An arginine on a loop is the most distinctive residue of this site, its positive charge meeting acidic and aromatic side chains of the starting binder. It belongs to the target, a DUF6593 domain-containing protein from Auriculariales, whose sequence here may cover just one domain.

Target sequence: MSQSVFSWTSVDPRQSTLFNSTWFGAAYRFVTESDGRGSNVTTLMRTGARKEERVARYEWKPNGGLGRVIMGKQQISMLDLCRPDPADNYYSRMFPAPDGNLYRWRPHPNGDLLLYDHTGVVVAFYRTVRPVRTNIGDVHGELHFVEGAGSGTVMHPPFMNSVIVTCMLFRYCAMYNM

Starting minibinder, 63 residues: DVLYYYLEAILKNPTEKNVDFFGRRIMYYVDFDEEDEEYARKVLKGKISDELLERLIRIIKGL

Structure prediction before any mutation:
């Protein structure tokens, strides 16, 4: 199965960059700034051929609590994009993909974070790697898209964006045991 | 490009139902600005009816 790999800089996913060697440069970046009122805002930008696109704006609660995400004209609770599954002892977190089906992130014992589509097929995964210094930054992890897995849609633009949006949330929740 | 992805889906089957469905997807996922509108009109001009194009733009803008 073919895979597309994005290197992910920094241990702090809210201030980080994803890049792919095929695209020669940063493909996505997360930037976090204070809102001046005791809370933070994270913006996810994508560099495209036509323009730089704002994919999402994360509005955190004070003290870094889960707030909301703005995508297009919709406002979505971060909990709805990273909903714990009580049937899986809260190990997995679910979100609705752009087709309306529930996808789930789940940690694997080897340390990988696996993304399952609604049929239980792994369509992407995040892997911590030994840090590597690059021109774009220090790479601490990799996000792998498993092309052709499941319905074969994971590399379609709205799905890729959703994977990256939710991967950041899942990483954040794992870091702070939330 | 999420905008082009959905515009291409409309071009494959340009019915009123598909314009409504994919237009709503653009509204949900794309931070749609004046440049995006110009681009969408350019992509679709002469390939779908003027009625469907104006319907699409109204949906994306929430009008």
């Amino acid at each position: 199965m073919s895979q597309s790999v994005f290197s992910w800089t920094s241990v702090d996913p809210r201030q980080s960059t994803l890049f792919n060697s095929t695209w020669f440069g940063a493909a996505y970046r997360f930037v976090t700034e204070s809102d001046g009122r005791g809370s933070n805002v994270t913006t996810l930008m994508r560099t495209g051929a036509r323009k730089e696109e704002r994919v999402a704006r994360y509005e955190w609660k004070p003290n870094g609590g889960l707030g909301r995400v703005i995508m297009g004209k919709q406002q979505i609770s971060m909990l709805d994009l990273c909903r714990p599954d009580p049937a899986d002892n809260y190990y997995s977190r679910m979100f609705p993909a752009p087709d309306g089906n529930l996808y789930r992130w789940r940690p694997h014992p080897n340390g990988d974070l696996l993304l399952y589509d609604h049929t239980g097929v792994v369509v992407a995964f995040y892997r911590t790697v030994r840090p590597v210094r690059t021109n774009i930054g220090d790479v601490h992890g990799e996000l792998h898209f498993v092309e052709g897995a499941g319905s074969g849609t994971v590399m379609h633009p709205p799905f890729m964006n959703s994977v990256i949006v939710t991967c950041m949330l899942f990483r954040y929740c794992a870091m702070y045991n939330m | 490009d999420v905008l082009y992805y959905y515009l291409e889906a409309i071009l494959k089957n340009p019915t009123e139902k598909n314009v409504d469905f994919f237009g709503r997807r653009i509204m949900y996922y794309v931070d749609f600005d004046e440049e995006d509108e110009e681009y969408a009109r350019k992509v679709l001009k002469g390939k779908i009816s003027d009625e469907l194009l104006e319907r699409l733009i109204r949906i994306i803008k929430g009008l």

That arginine is R50. With the target's K51 and R54, it formed a basic patch facing the binder's D1, D31, D33, D36 and Y39. The binder's first helix lay against target H156, P157 and P158, and its second met K73, Q74 and P98. Every structure and binding outcome here was computed, and none was measured. Each variant was made from, and compared with, the best design so far, called the incumbent.

## Variant 1: Y28->N

Binder Y28, in the second helix, lay against target Q74 and made a backbone hydrogen bond to it. Following Y28->N, predicted affinity increased over the starting design, and this variant became the incumbent. N28 kept both interactions. The ring was evidently dispensable, and a compact amide may suit a polar glutamine neighbor better.

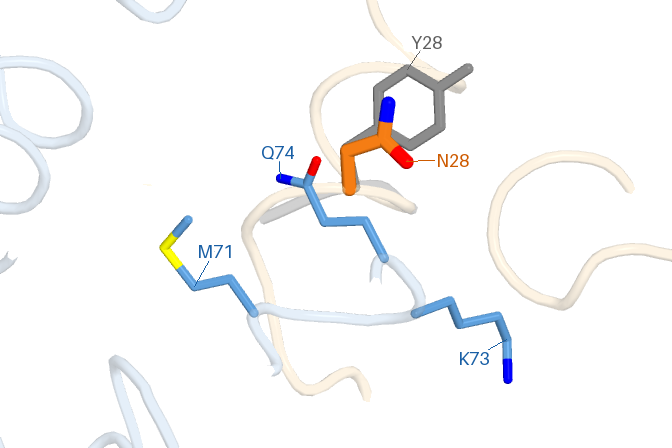
Y28->N beside target M71, K73 and Q74, with the old side chain gray, the new one orange and target residues blue. Each close-up shows one of several predicted models, with close polar atoms joined by dashes; only those that persist from model to model count as bonds in the text.

## Variant 2: L3->Y

Binder L3, in the first helix, only grazed target R50. The L3->Y form was predicted to perform far worse than the incumbent and was dropped. No reliable binding arrangement emerged, leaving no new contacts to read. Tyrosine may have crowded R50 or disturbed the binder's own packing.

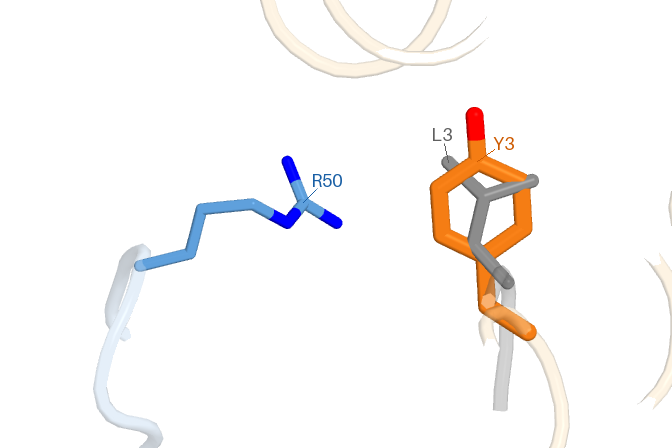
L3->Y overlaid on the earlier design's pose, with target R50.

## Variant 3: Y39->F

Binder Y39, in the third helix, rested against target R50. Y39->F appeared beneficial to predicted binding and joined N28 in the incumbent. F39 still rested on R50. An aromatic ring can pair with arginine without a hydroxyl, and removing that group may have spared the cost of stripping water from it.

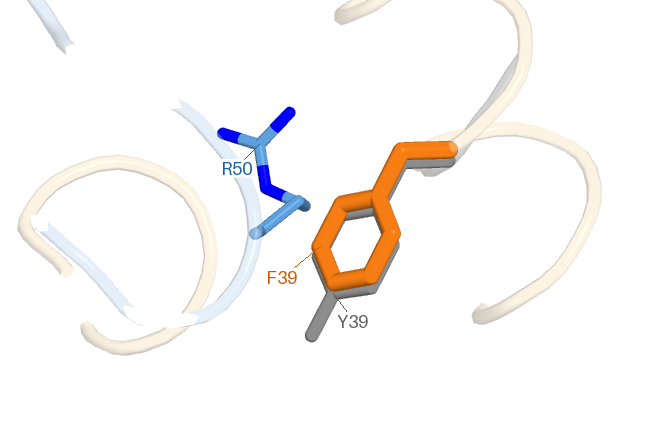
Y39->F next to target R50.

## Variant 4: N28->R

Binder N28 touched target Q74 and held the backbone hydrogen bond to it. With N28->R, the model gave a far looser binder than the incumbent, so asparagine stayed. R28 still touched Q74, but the hydrogen bond was gone. A long cation near target K73 may also have been unwelcome.

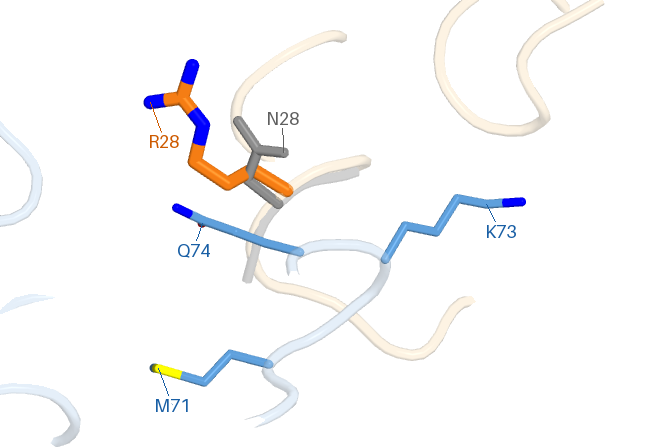
N28->R with target M71, K73 and Q74.

## Variant 5: M27->S

Binder M27, in the second helix, leaned on target K73, and their backbones shared a hydrogen bond. The computed effect of M27->S was a reduction in binding, and methionine was retained. S27 kept the bond but lost the packing, while binder R25 lost its hydrogen bond to the backbone of target P98. Serine was probably too short to cover the lysine's hydrocarbon stem.

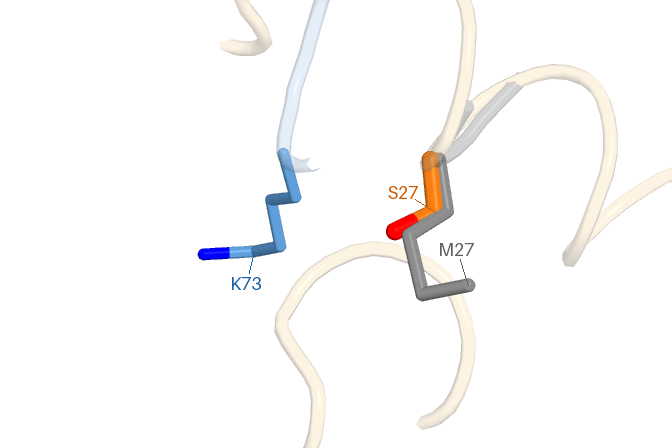
M27->S beside target K73.

## Variant 6: N28->H

Binder N28 again started against target Q74, hydrogen-bonded through the backbone. After N28->H, predicted affinity fell far below the incumbent's, and the substitution was discarded. H28 preserved both interactions, so the contacts did not explain the loss. Size alone was no answer either, since the larger tyrosine had occupied this position in the starting complex.

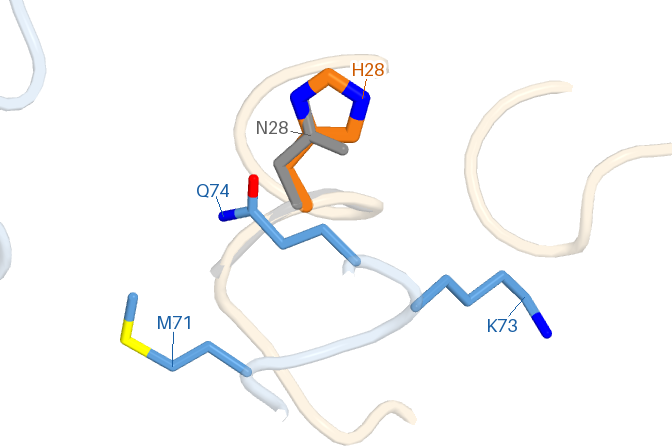
N28->H among target M71, K73 and Q74.

## Variant 7: D31->A

Binder D31, in the loop after the second helix, formed a salt bridge with R54 on a target strand. The D31->A form performed better in the prediction and became the incumbent, carrying N28, F39 and A31. Alanine nestled against R54 without any charge pairing. The bridge may not have repaid the cost of desolvating aspartate, whereas a methyl group offered contact cheaply.

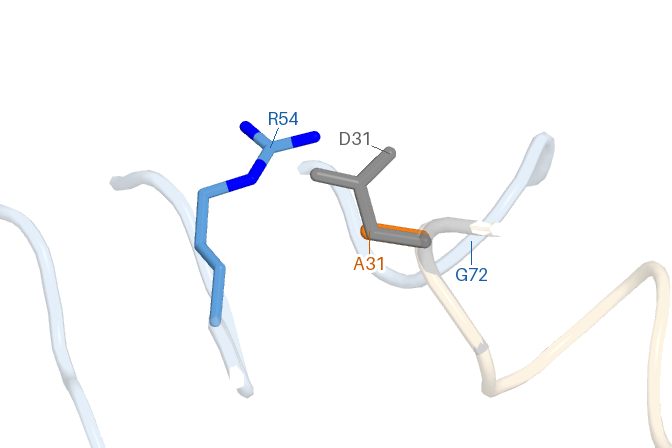
D31->A with target R54 and G72.

## Variant 8: M27->K

Binder M27 supplied packing and a backbone hydrogen bond to target K73. M27->K appeared strongly detrimental to modelled binding and was not kept. K27 maintained both interactions, and binder D36 even gained packing against target K51. Repulsion between the neighboring lysines was a likely cause. Together with the serine result, this suggested that the position needed both reach and neutrality.

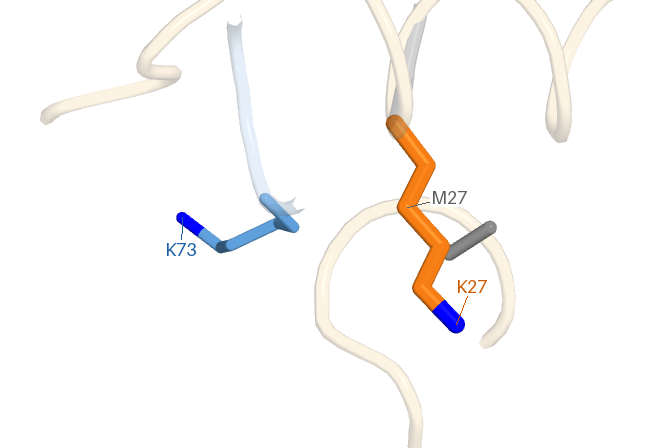
M27->K next to target K73.

## Variant 9: E16->Q

Binder E16, in the second helix, had no persistent contact with the target. E16->Q yielded a binder predicted to be about as tight as the incumbent, which remained in place. Q16 likewise stayed clear of the target, so the charge removed was probably too remote to matter.

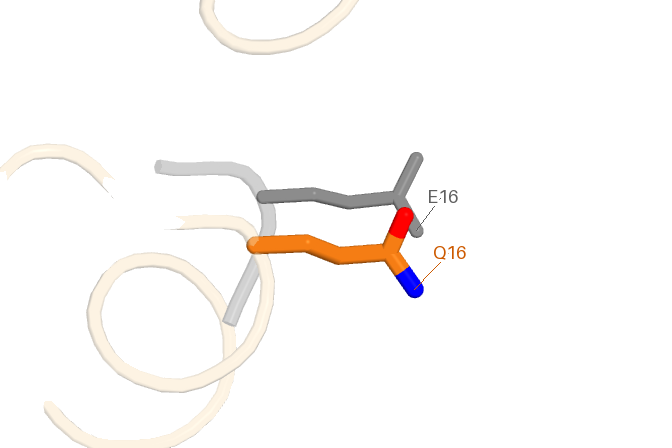
E16->Q, with no target residue close enough to be drawn.

## Variant 10: E35->D

Binder E35, in the third helix, brushed target R50 and K51. The predicted effect of E35->D was neutral, and the incumbent kept its glutamate. D35 brushed only R50. Retaining a negative charge near the basic loop may have mattered more than the side chain's reach.

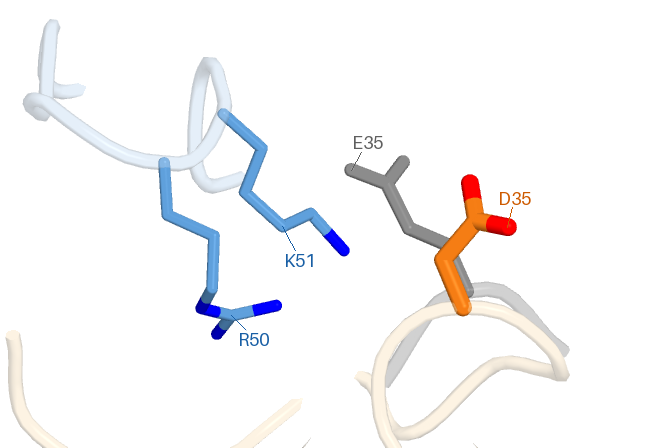
E35->D near target R50 and K51.

## Variant 11: A31->Y

Binder A31 sat against target R54. Following A31->Y, computed affinity decreased relative to the incumbent, so alanine stayed. Y31 also lay against R54, but the added bulk brought no benefit. With alanine outdoing both aspartate and tyrosine, this loop position seemed to favor a small nonpolar side chain.

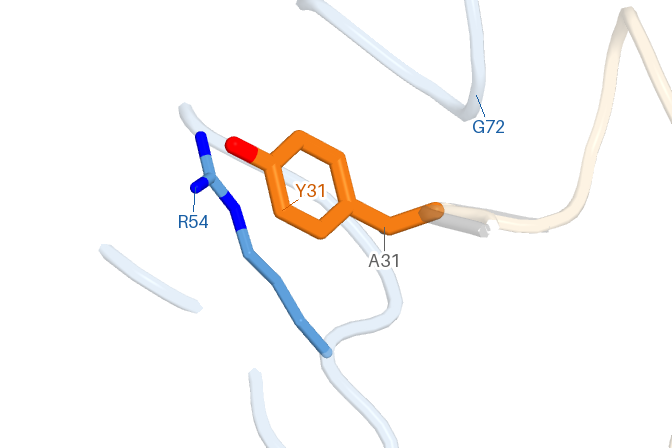
A31->Y beside target R54 and G72.

## Variant 12: N28->H

Histidine was tried again at binder N28, the partner of target Q74, now with A31 present. The N28->H form was predicted to perform far worse than the incumbent and was set aside. Once more the packing and backbone hydrogen bond survived, leaving the penalty unexplained but consistent across both backgrounds.

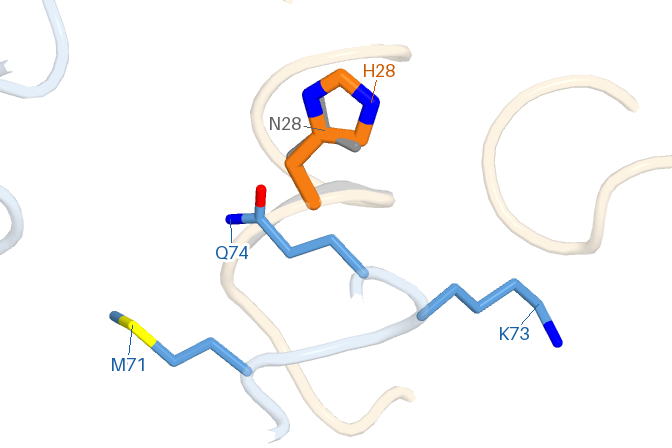
N28->H with target M71, K73 and Q74.

## Variant 13: D1->Q

D1, at the binder's amino terminus, formed a salt bridge with target R50. D1->Q appeared severely detrimental to predicted binding, and aspartate was retained. The model could not place this variant with confidence. Neutral glutamine cannot form a salt bridge, so this charge pair may have been an anchor in a way that the D31 pair was not.

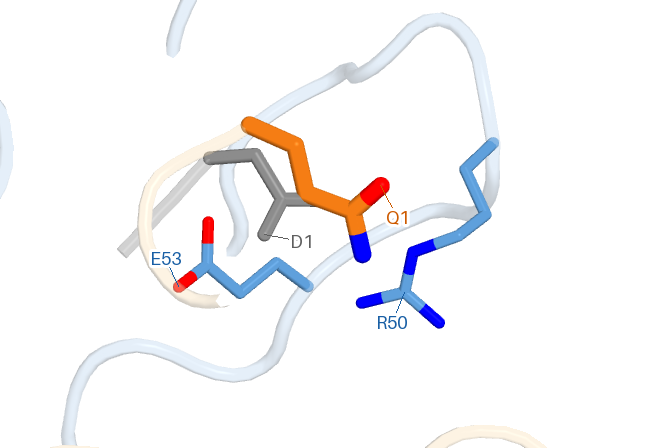
D1->Q superimposed on the earlier design's pose, with target R50 and E53.

## Variant 14: D33->E

Binder D33, in the loop before the third helix, made a salt bridge with target K51. D33->E produced a looser binder in the model and was not carried forward. E33 bridged to both K51 and R54, so the loss came despite a new charge pair. The longer, more flexible side chain may have cost more to immobilize, or supported the loop less well.

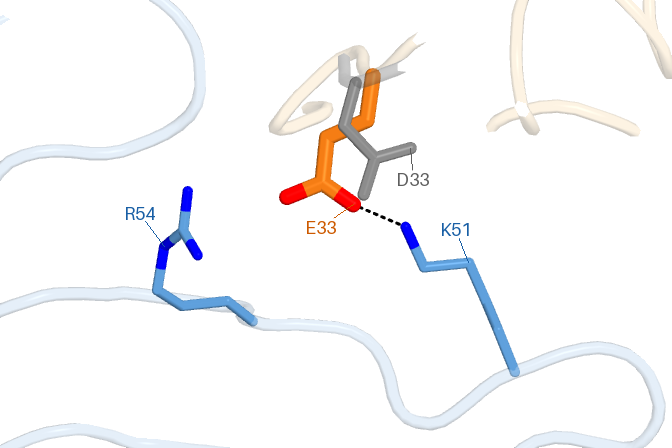
D33->E with target K51 and R54.

## Variant 15: E35->F

Binder E35 lay at the fringe of the interface, lightly touching target R50 and K51. The computed effect of E35->F was a large reduction in binding, and the incumbent stood. No dependable complex was obtained. Phenylalanine both removed a charge and added a rigid ring, and either could have upset the approach to the basic loop.

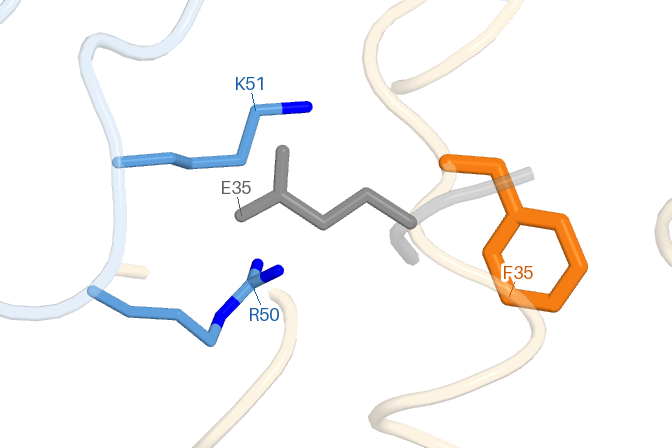
E35->F overlaid on the earlier design's pose, with target R50 and K51.

## Variant 16: E35->W

Tryptophan next replaced binder E35 and its glancing contact with target R50 and K51. After E35->W, predicted affinity dropped sharply, and glutamate stayed. The binder's placement was again uncertain. Although tryptophan often pairs well with cations, it apparently could not stand in for an acid here.

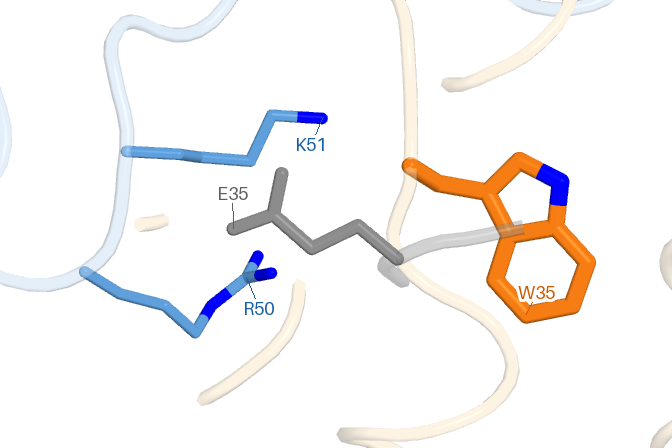
E35->W placed on the earlier design's pose, beside target R50 and K51.

## Variant 17: V2->I

Binder V2, in the first helix, fitted against P157 and P158 on a target helix. The V2->I form performed far worse than the incumbent in the prediction and was dropped. I2 kept the proline contacts and also reached target N161. Its extra carbon may have overfilled a snug space against these rigid rings, though the contacts alone did not show that.

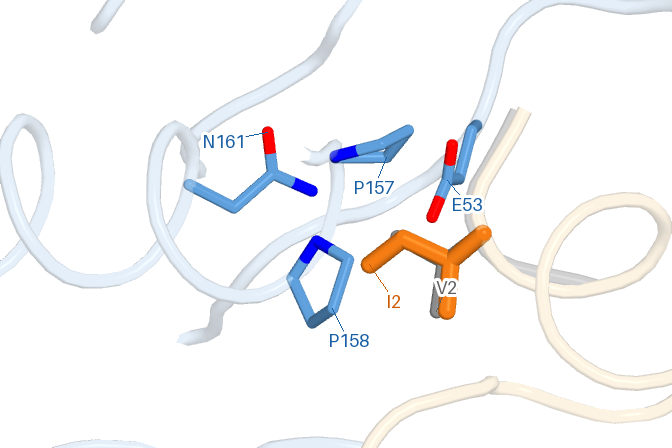
V2->I among target E53, P157, P158 and N161.

## Variant 18: E35->H

Binder E35, just within reach of target R50 and K51, was exchanged for a polar ring. E35->H appeared highly detrimental to modelled binding, leaving the incumbent unchanged. This variant, too, lacked a trustworthy bound position. Aspartate had been tolerated where phenylalanine, tryptophan and histidine were not, suggesting a need for negative charge, an intolerance of rings, or both.

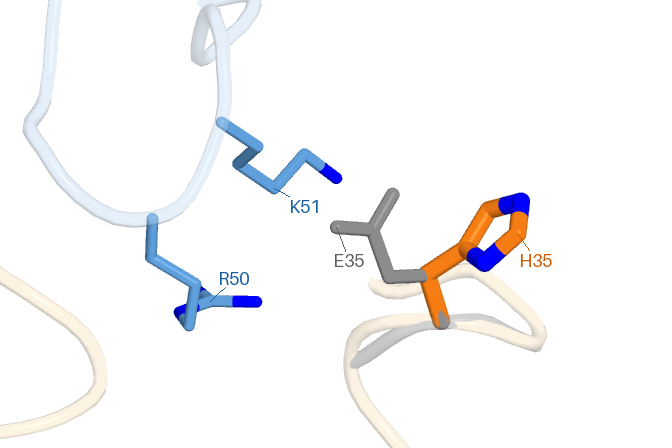
E35->H superimposed on the earlier design's pose, with target R50 and K51.

## What the predictions favor

The best design overall was variant 7, carrying Y28->N + Y39->F + D31->A. It was predicted to bind far better than the starting design, with a confidently modelled interface.

Final sequence: DVLYYYLEAILKNPTEKNVDFFGRRIMNYVAFDEEDEEFARKVLKGKISDELLERLIRIIKGL

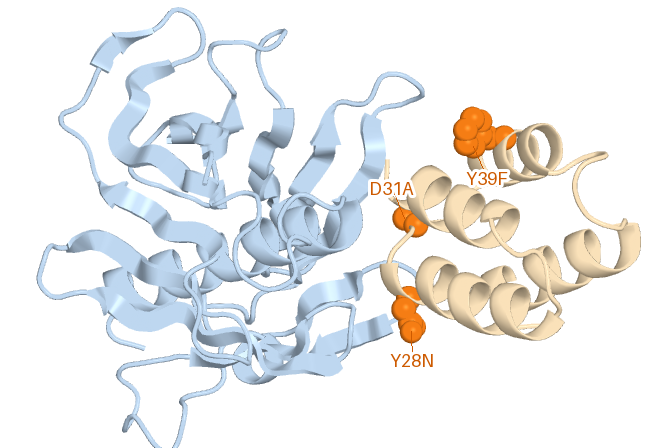
The whole final complex, with the target pale blue, the binder pale orange and the side chains that differ from the start as orange spheres.

At the target's R50 and K51, the predictions favored acids and a plain aromatic ring: aspartate at binder positions 1 and 33, either acid at 35, and phenylalanine at 39. Binder D36 bridged to both basic residues but was never varied. Against target R54, a small alanine at 31 was preferred to a salt bridge or a ring.

Along target K73 and Q74, the favored partners were a long, neutral methionine at 27 and asparagine at 28, both with backbone hydrogen bonds. Against target P157 and P158, valine at 2 was preferred. Binder Y5 and Y6 also covered this proline patch, with Y5 hydrogen-bonded to target H156, while Y29 rested on target P98. These tyrosines went untested.

The predictions argued against neutralizing binder D1, lengthening V2 or D33, shortening M27, placing a cation at 27 or 28, and putting rings at 3, 28, 31 or 35. They favored modest side chains that fitted closely, with negative charge kept beside the target's R50 and K51, over substitutions that merely added contacts.